Side-chain replacements in a nanobody against shikimate kinase

The target is shikimate kinase from Spirochaetota: MDILFLTGIKHSGKSNVGRSAVELLKGTHEIDFIDSDDLVQMLLPSSIGTLREFYTLFGKAAFMDLEFQAIEKFTRNCSDRLHVLATGGGVCDNGPVVELMKSTGKIIYLAVDETVLFHRIMRGGLPPFLSAENPELSFHTLFVERNARYRQVADFMVSLSDCRSIQENAEILAKTLAELIGSEEQCREIRSEQH

The starting nanobody, numbered sequentially along its chain: QVQLQQSGGGLVQAGGSLRLSCAASGRTSSIDGMGWFRQAPGKEREFVGGIRLISGRTTYADSVRGRFTISRDDAKATVYLQMNSLKPEDTAVYYCATVVRRGGSGASGIYFIWGQGTQVTVSS

Computed backbone of the complex, before any changes:
Amino acid sequence: MDILFLTGIKHSGKSNVGRSAVELLKGTHEIDFIDSDDLVQMLLPSSIGTLREFYTLFGKAAFMDLEFQAIEKFTRNCSDRLHVLATGGGVCDNGPVVELMKSTGKIIYLAVDETVLFHRIMRGGLPPFLSAENPELSFHTLFVERNARYRQVADFMVSLSDCRSIQENAEILAKTLAELIGSEEQCREIRSEQH
Amino acid sequence: QVQLQQSGGGLVQAGGSLRLSCAASGRTSSIDGMGWFRQAPGKEREFVGGIRLISGRTTYADSVRGRFTISRDDAKATVYLQMNSLKPEDTAVYYCATVVRRGGSGASGIYFIWGQGTQVTVSS
């Protein structure tokens, strides 16, 4: 069974909207929601603490290798149930993970307007990945690069809006996920009948 | 193929100081950071502090900030933990650790490499 990977920039709704969409589908499908950060955390010795502490101590390259290891292990060992896996906000930079996602499932880009994302990110104060001198320009550069990369690798795009509630966005996402599930089931039935 | 050899440690009175050493050997160009961890009897191993080896930037757990200092000697491929103003609650086995990134065909991932451990005992 293919895995449905939710991708997008930090604060795009991969976890909250994604989890709510999966809850809507549980009435009609045997489906699970998985957060890749939880998979990555499970590979850390308890003594390392958090993923943020790991990243600070060992860097981005080590984090991306750990991320690949966690997701690859999941794809080898996952059950026959349908899985929706929310990925990290920088996963598009992880070439090996992008190739793994392409070979094991479908990539869904959750697209949110740039200004909405900027405001969500800034709610907790200036994050360390933005320049203090011009945080809006710094974020614009990040957004342009990430949006282009996600559009390039994704199989599907779902636009989410700040004008809608989390539940309304989850209904939109659930509809897209249901259509993808139905399309895969139809393709399997055709192949089974042809042999 | 990175190995970590620890030295230092021992028994000291409260308020005293010790310096621990962690010497790396083998393919040390493959490591980017070094962490110090400790495990008190009956407790989980916990983070103490660490250093990024290229930049020299250090990070410390709140419980040791201002008392412990991490430094390096690049010529000896050695990282040090200077422990000052020691308290009885600092009593633990101390470990240094790093990650080695697994390169090559078909197998991405990381390995944790641990030193052998050094006992530190602080008497009241």

All structures and outcomes here are computer predictions, and real binding may differ.

Trial 1 makes I51L+R101Y+I110P. In CDR2, Ile51 grazes target Leu57. In CDR3, Arg101 lies against target Ala61 and Ala62 and forms a salt bridge with Asp65, while Ile110 touches target Phe54 and Leu66 and hydrogen-bonds through its backbone to Gln69. The modelled interaction gets much weaker, with no reliable placement on the target. Tyrosine lacks arginine's charge and proline has no backbone NH, so both polar links may suffer. The starting sequence remains the working design.

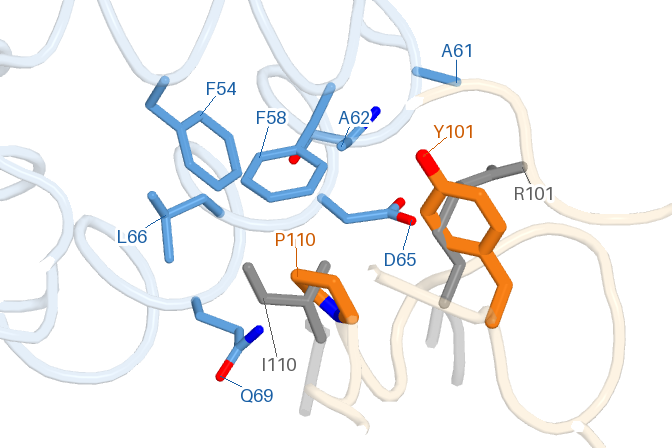
I110P and R101Y near target Asp65, Leu66 and Gln69, with old side chains gray, new ones orange and target residues blue. Each close-up shows one of several predicted models, with close polar atoms joined by dashes; the description keeps to bonds found in a majority of the models.

Trial 2 is D32S+F112W. Asp32 in CDR1 brushes target Phe58, and Phe112 in CDR3 rests on target Leu44, Pro45, Ile48 and Phe54. The pair brings a large predicted gain and becomes the working design. Ser32 hydrogen-bonds to the backbone of Phe58, and Trp112 covers Pro45, Phe54 and Phe58. Elsewhere, binder Arg57, Thr59 and Ser108 gain contact with target Thr56, Leu57 and Asp65, respectively. The broader ring probably suits this hydrophobic patch, though either replacement could be responsible.

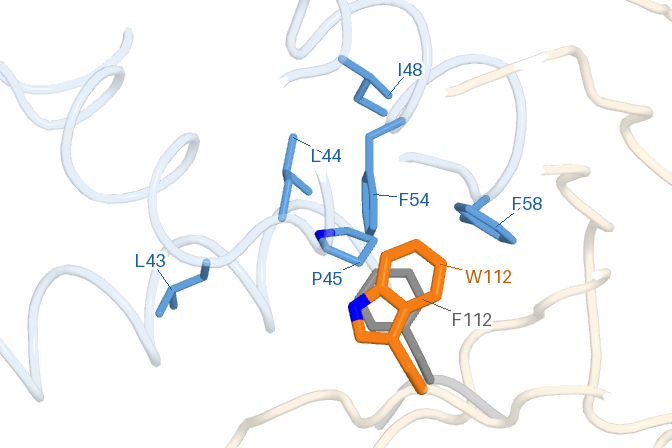
F112W beside target Pro45, Ile48, Phe54 and Phe58.

Trial 3 tests R57N+I110L. Arg57 in CDR2 leans on target Thr56, and Ile110 now sits against target Ala62 and Leu66, still bonded to Gln69. The variant falls far behind in the prediction and has no dependable pose. Asparagine may be too short to reach Thr56, or leucine's different branching may fit poorly.

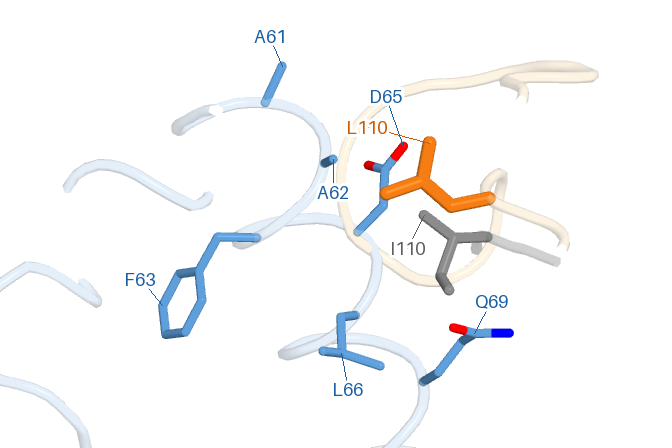
I110L overlaid on the earlier pose, near target Ala62, Leu66 and Gln69.

In trial 4, G50W+G109E+I110L changes Ile110 along with Gly50 in CDR2, which skims target Leu57, and Gly109 in CDR3, which skims target Asp65 and Gln69. A large predicted loss follows, and the binding position becomes uncertain. The glycine sites may have little room, and glutamate could repel Asp65.

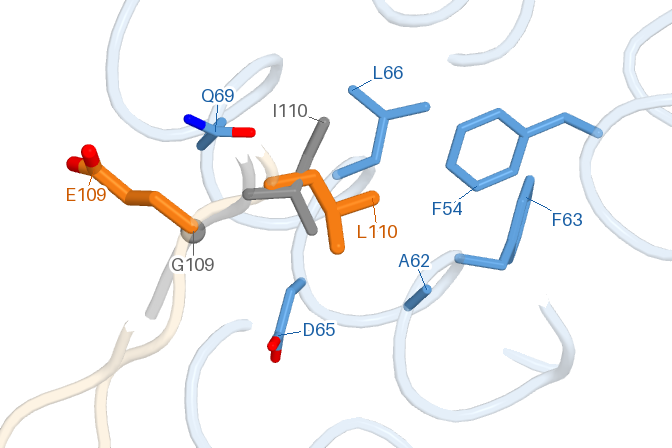
I110L and G109E overlaid on the earlier pose, by target Asp65, Leu66 and Gln69.

Trial 5 introduces T98E+V99M in CDR3, where Thr98 just reaches target Phe58 and Val99 nestles against target Phe54 and Phe58. It badly underperforms in silico, yielding no trustworthy complex. A charge beside aromatic rings may be costly, and flexible methionine may fit less neatly than compact valine.

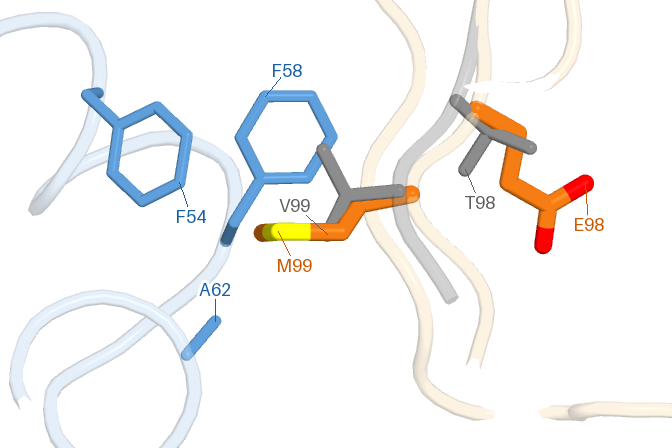
V99M and T98E overlaid on the earlier pose, near target Phe54 and Phe58.

Trial 6 applies S32G+G33P to CDR1. Ser32 bonds to the backbone of target Phe58, and Gly33 lightly touches target Leu57 and Phe58. The modelled interaction weakens sharply, leaving no clear pose. Glycine removes the serine hydroxyl, but the larger problem may be proline restricting the loop's backbone.

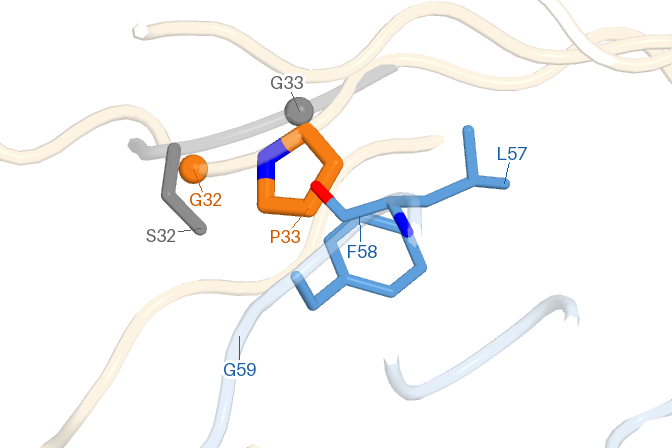
G33P and S32G overlaid on the earlier pose, beside target Leu57, Phe58 and Gly59.

Trial 7, G50T+R57Q+R101E, alters the binder residues next to target Leu57, Thr56 and Asp65, respectively. It comes out far behind in the prediction, without a settled placement. Charge reversal is a plausible cause, since Glu101 would put an acid where arginine pairs with acidic Asp65.

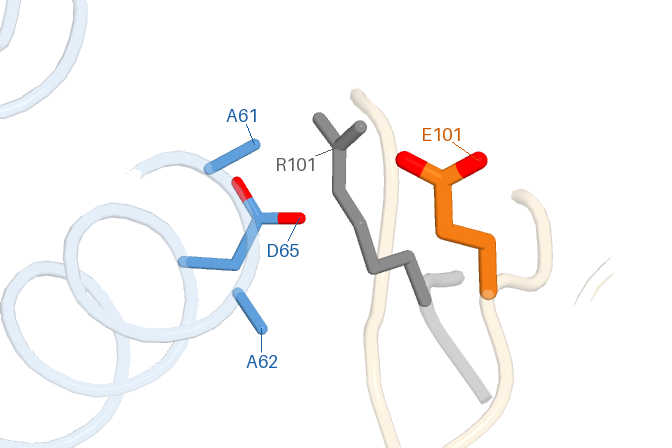
R101E overlaid on the earlier pose, near target Ala61, Ala62 and Asp65.

Trial 8 combines G33Y+M34V+R52V. Gly33 and Met34 in CDR1 graze target Leu57 and Phe58, while Arg52 in CDR2 lies along Leu57. The predicted loss is large, and no convincing complex forms. Tyrosine may crowd position 33, and valine lacks arginine's reach.

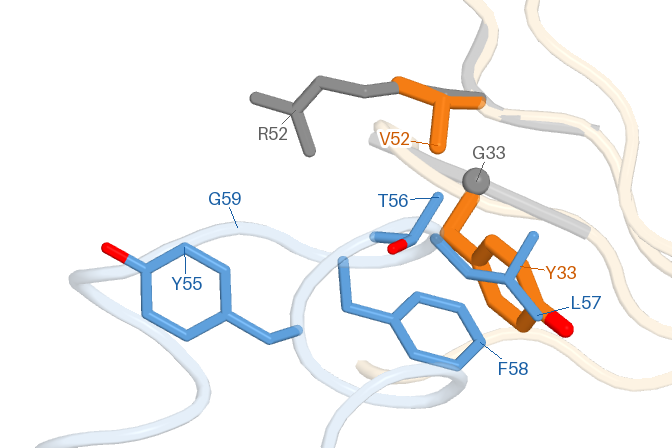
R52V and G33Y overlaid on the earlier pose, by target Thr56, Leu57 and Phe58.

Trial 9 makes G33A+G50W+R52F, all at binder positions touching target Leu57. The modelled interaction becomes far weaker and its geometry is unresolved. Aromatic rings often pair well with leucine, but here the added bulk may keep the surfaces apart.

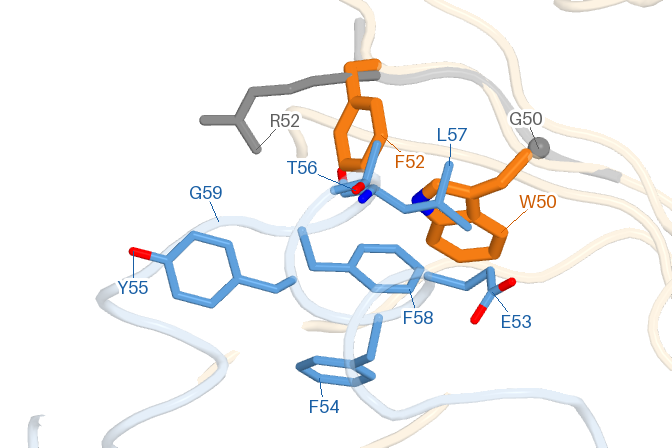
R52F and G50W overlaid on the earlier pose, around target Glu53, Leu57 and Phe58.

With G33S+R57G+A97V, trial 10 changes Gly33 near target Leu57 and Phe58, Arg57 on target Thr56, and CDR3's Ala97, which brushes Phe58. The variant strongly underperforms in silico and cannot be placed reliably. Glycine removes the side chain that meets Thr56, and even small additions near Phe58 may be too much.

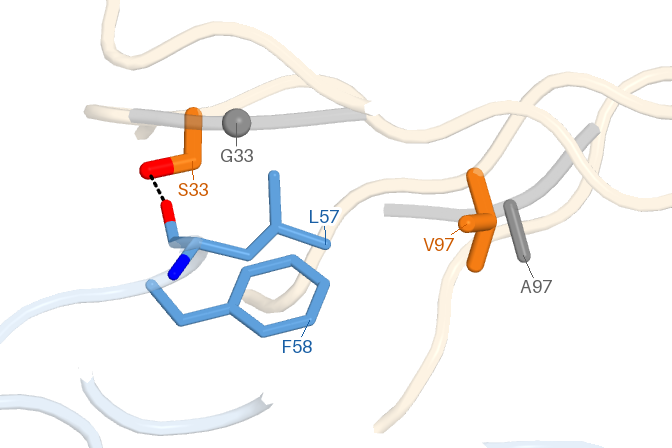
G33S and A97V near target Leu57 and Phe58.

Trial 11 is S32G+T59I+S108Y. Ser32 bonds to the backbone of target Phe58, Thr59 in CDR2 touches target Leu57, and Ser108 in CDR3 touches target Asp65 and Phe68. This variant comes out ahead in the prediction and becomes the working design. Ile59 spans Glu53, Thr56 and Leu57, and Tyr108 lies on Phe68 and Pro96. Gly32 only grazes Leu57, but binder Arg52 now contacts Phe58 and bonds to its backbone, and binder Trp114 reaches target Ile48. Wider nonpolar contact probably helps, though no replacement is isolated. Ser32's bond appears dispensable here, which points toward the proline in trial 6.

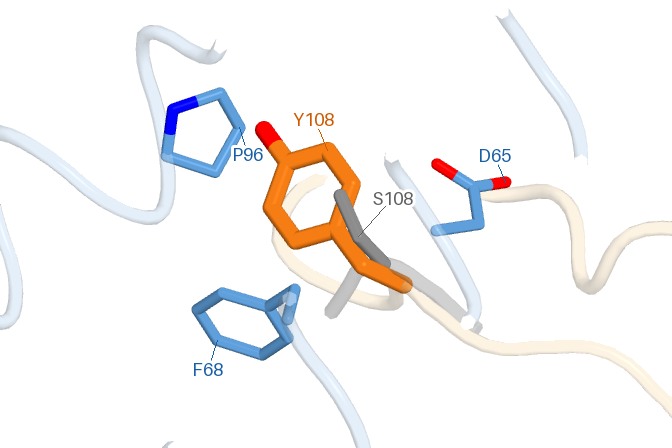
S108Y beside target Asp65, Phe68 and Pro96.

Trial 12 tests G33N+T98D. Both binder residues lightly touch target Phe58, and Gly33 also meets Leu57. The result is a steep predicted loss with no credible pose. These polar groups may shed water near hydrophobic side chains without finding partners in return.

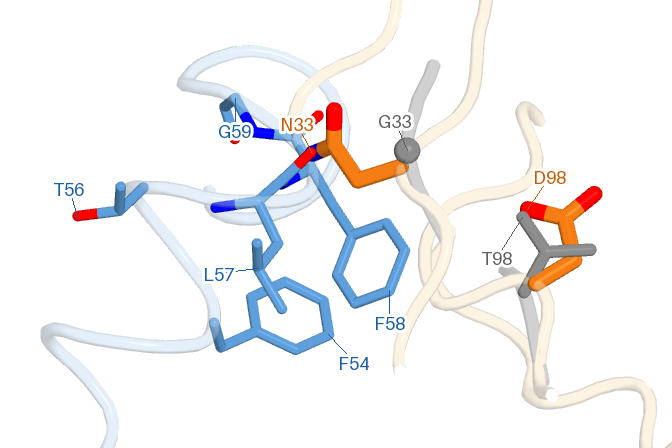
G33N and T98D overlaid on the earlier pose, near target Leu57 and Phe58.

Trial 13 brings R101I+Y108Q+G109A to CDR3. Arg101 pairs with target Asp65, Tyr108 covers target Phe68 and Pro96, and Gly109 skims Asp65 and Gln69. The modelled interaction is much weaker, although a pose survives. Ile101 touches Ala61, Ala62 and Asp65 without a salt bridge, Gln108 trades Phe68 and Pro96 for Asp65, and Ala109 grazes Gln69. Binder Ile110 loses its bond to Gln69, and Trp114 leaves Ile48. Simply touching Asp65 seems a poor substitute for the lost polar and aromatic interactions.

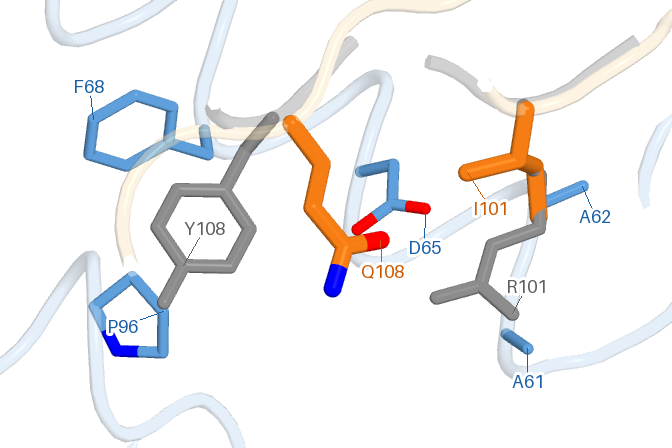
R101I and Y108Q among target Ala61, Ala62, Asp65, Phe68 and Pro96.

In trial 14, G50Y+V99E+Y108W replaces Gly50 beside target Leu57, Val99 on target Phe54 and Phe58, and Tyr108 on target Phe68 and Pro96. It trails far behind in the prediction, with the pose in doubt. Burying glutamate against phenylalanines is probably costly, and Tyr50 may not fit, so tryptophan at 108 cannot be judged separately.

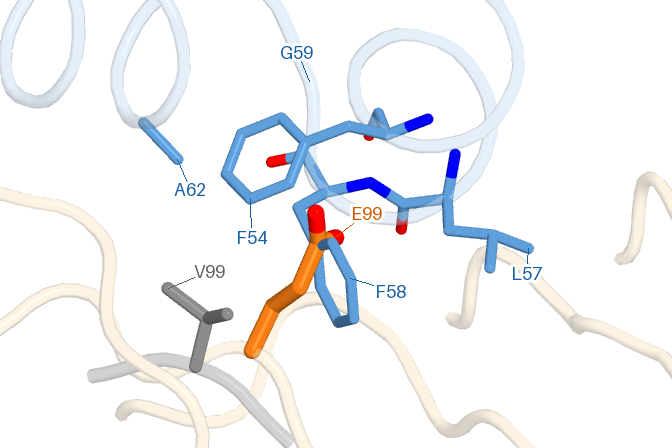
V99E overlaid on the earlier pose, near target Phe54 and Phe58.

Trial 15 makes G35Y+I59V+G109R. Gly35 in CDR1 brushes target Leu57 and Phe58, Ile59 spans target Glu53, Thr56 and Leu57, and Gly109 borders Asp65 and Gln69. A large predicted loss results, with no stable placement. Valine trims just one carbon, so crowding at the former glycines seems the likelier cause.

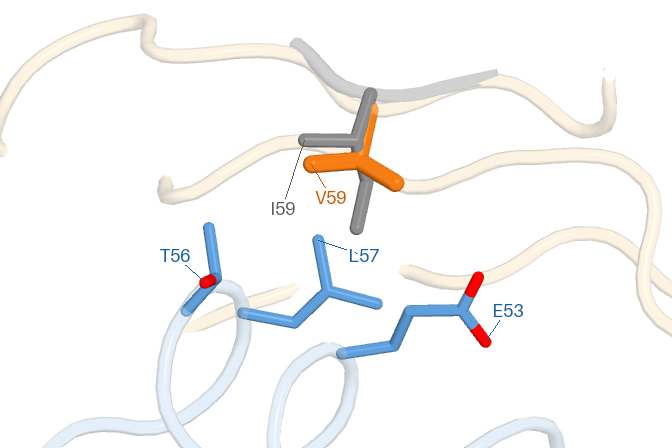
I59V overlaid on the earlier pose, beside target Glu53, Thr56 and Leu57.

Trial 16 pairs G33D+Y108L, changing the glycine near target Leu57 and Phe58 and the tyrosine on target Phe68 and Pro96. It underperforms heavily in silico and gives no reliable complex. Aspartate brings charge to a hydrophobic spot, and leucine lacks the flat ring that may suit Phe68 and Pro96.

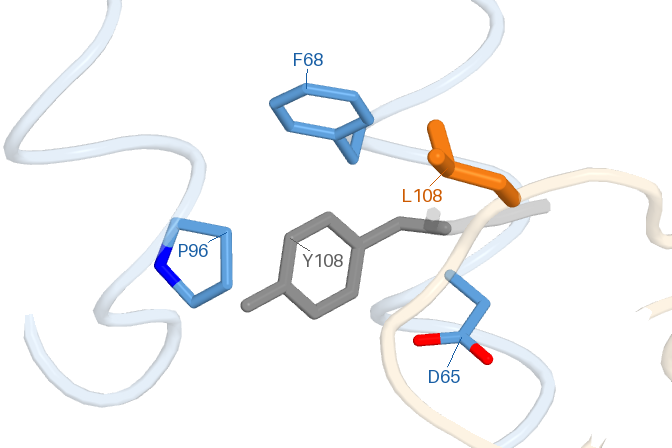
Y108L overlaid on the earlier pose, near target Asp65, Phe68 and Pro96.

The best design overall comes from trial 11 and carries D32G+T59I+S108Y+F112W relative to the start. It is far ahead of the start in the prediction, with moderate confidence in its interface.

Its sequence is: QVQLQQSGGGLVQAGGSLRLSCAASGRTSSIGGMGWFRQAPGKEREFVGGIRLISGRTIYADSVRGRFTISRDDAKATVYLQMNSLKPEDTAVYYCATVVRRGGSGAYGIYWIWGQGTQVTVSS

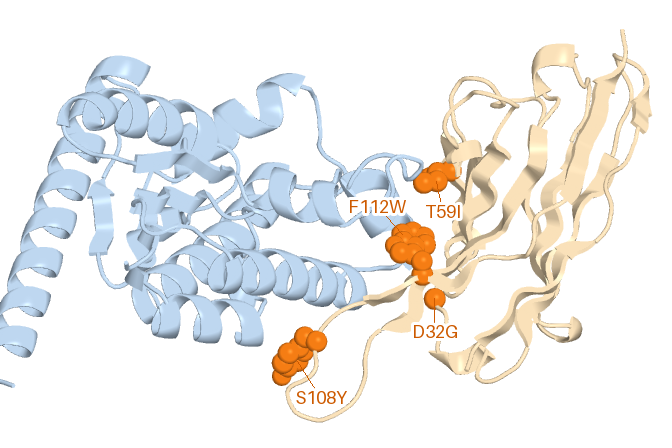
The whole final complex, with the target pale blue, the binder pale orange and side chains that differ from the start as orange spheres.

The predictions favor nonpolar cover over the target's Ile48, Phe54, Leu57 and Phe58. On the binder, that means a large aromatic at 112, compact valine at 99 and isoleucine at 59, supported by framework Phe37, Phe47 and Trp114. They also favor tyrosine at 108 against target Phe68 and Pro96, and Ile110 against Ala62 and Leu66 with its backbone bonded to Gln69. Arginines are worth keeping at 101 for target Asp65, at 52 for the backbone of Leu57 and Phe58, and at 57 for Thr56.

The predictions disfavor acids near target Phe54, Phe58 or Asp65, proline at binder positions 33 and 110, and larger residues in place of binder Gly33, Gly35, Gly50 and Gly109. Because every trial combines replacements, these preferences are inferences, but they suggest extending side chains that already rest on the target while leaving those glycines alone.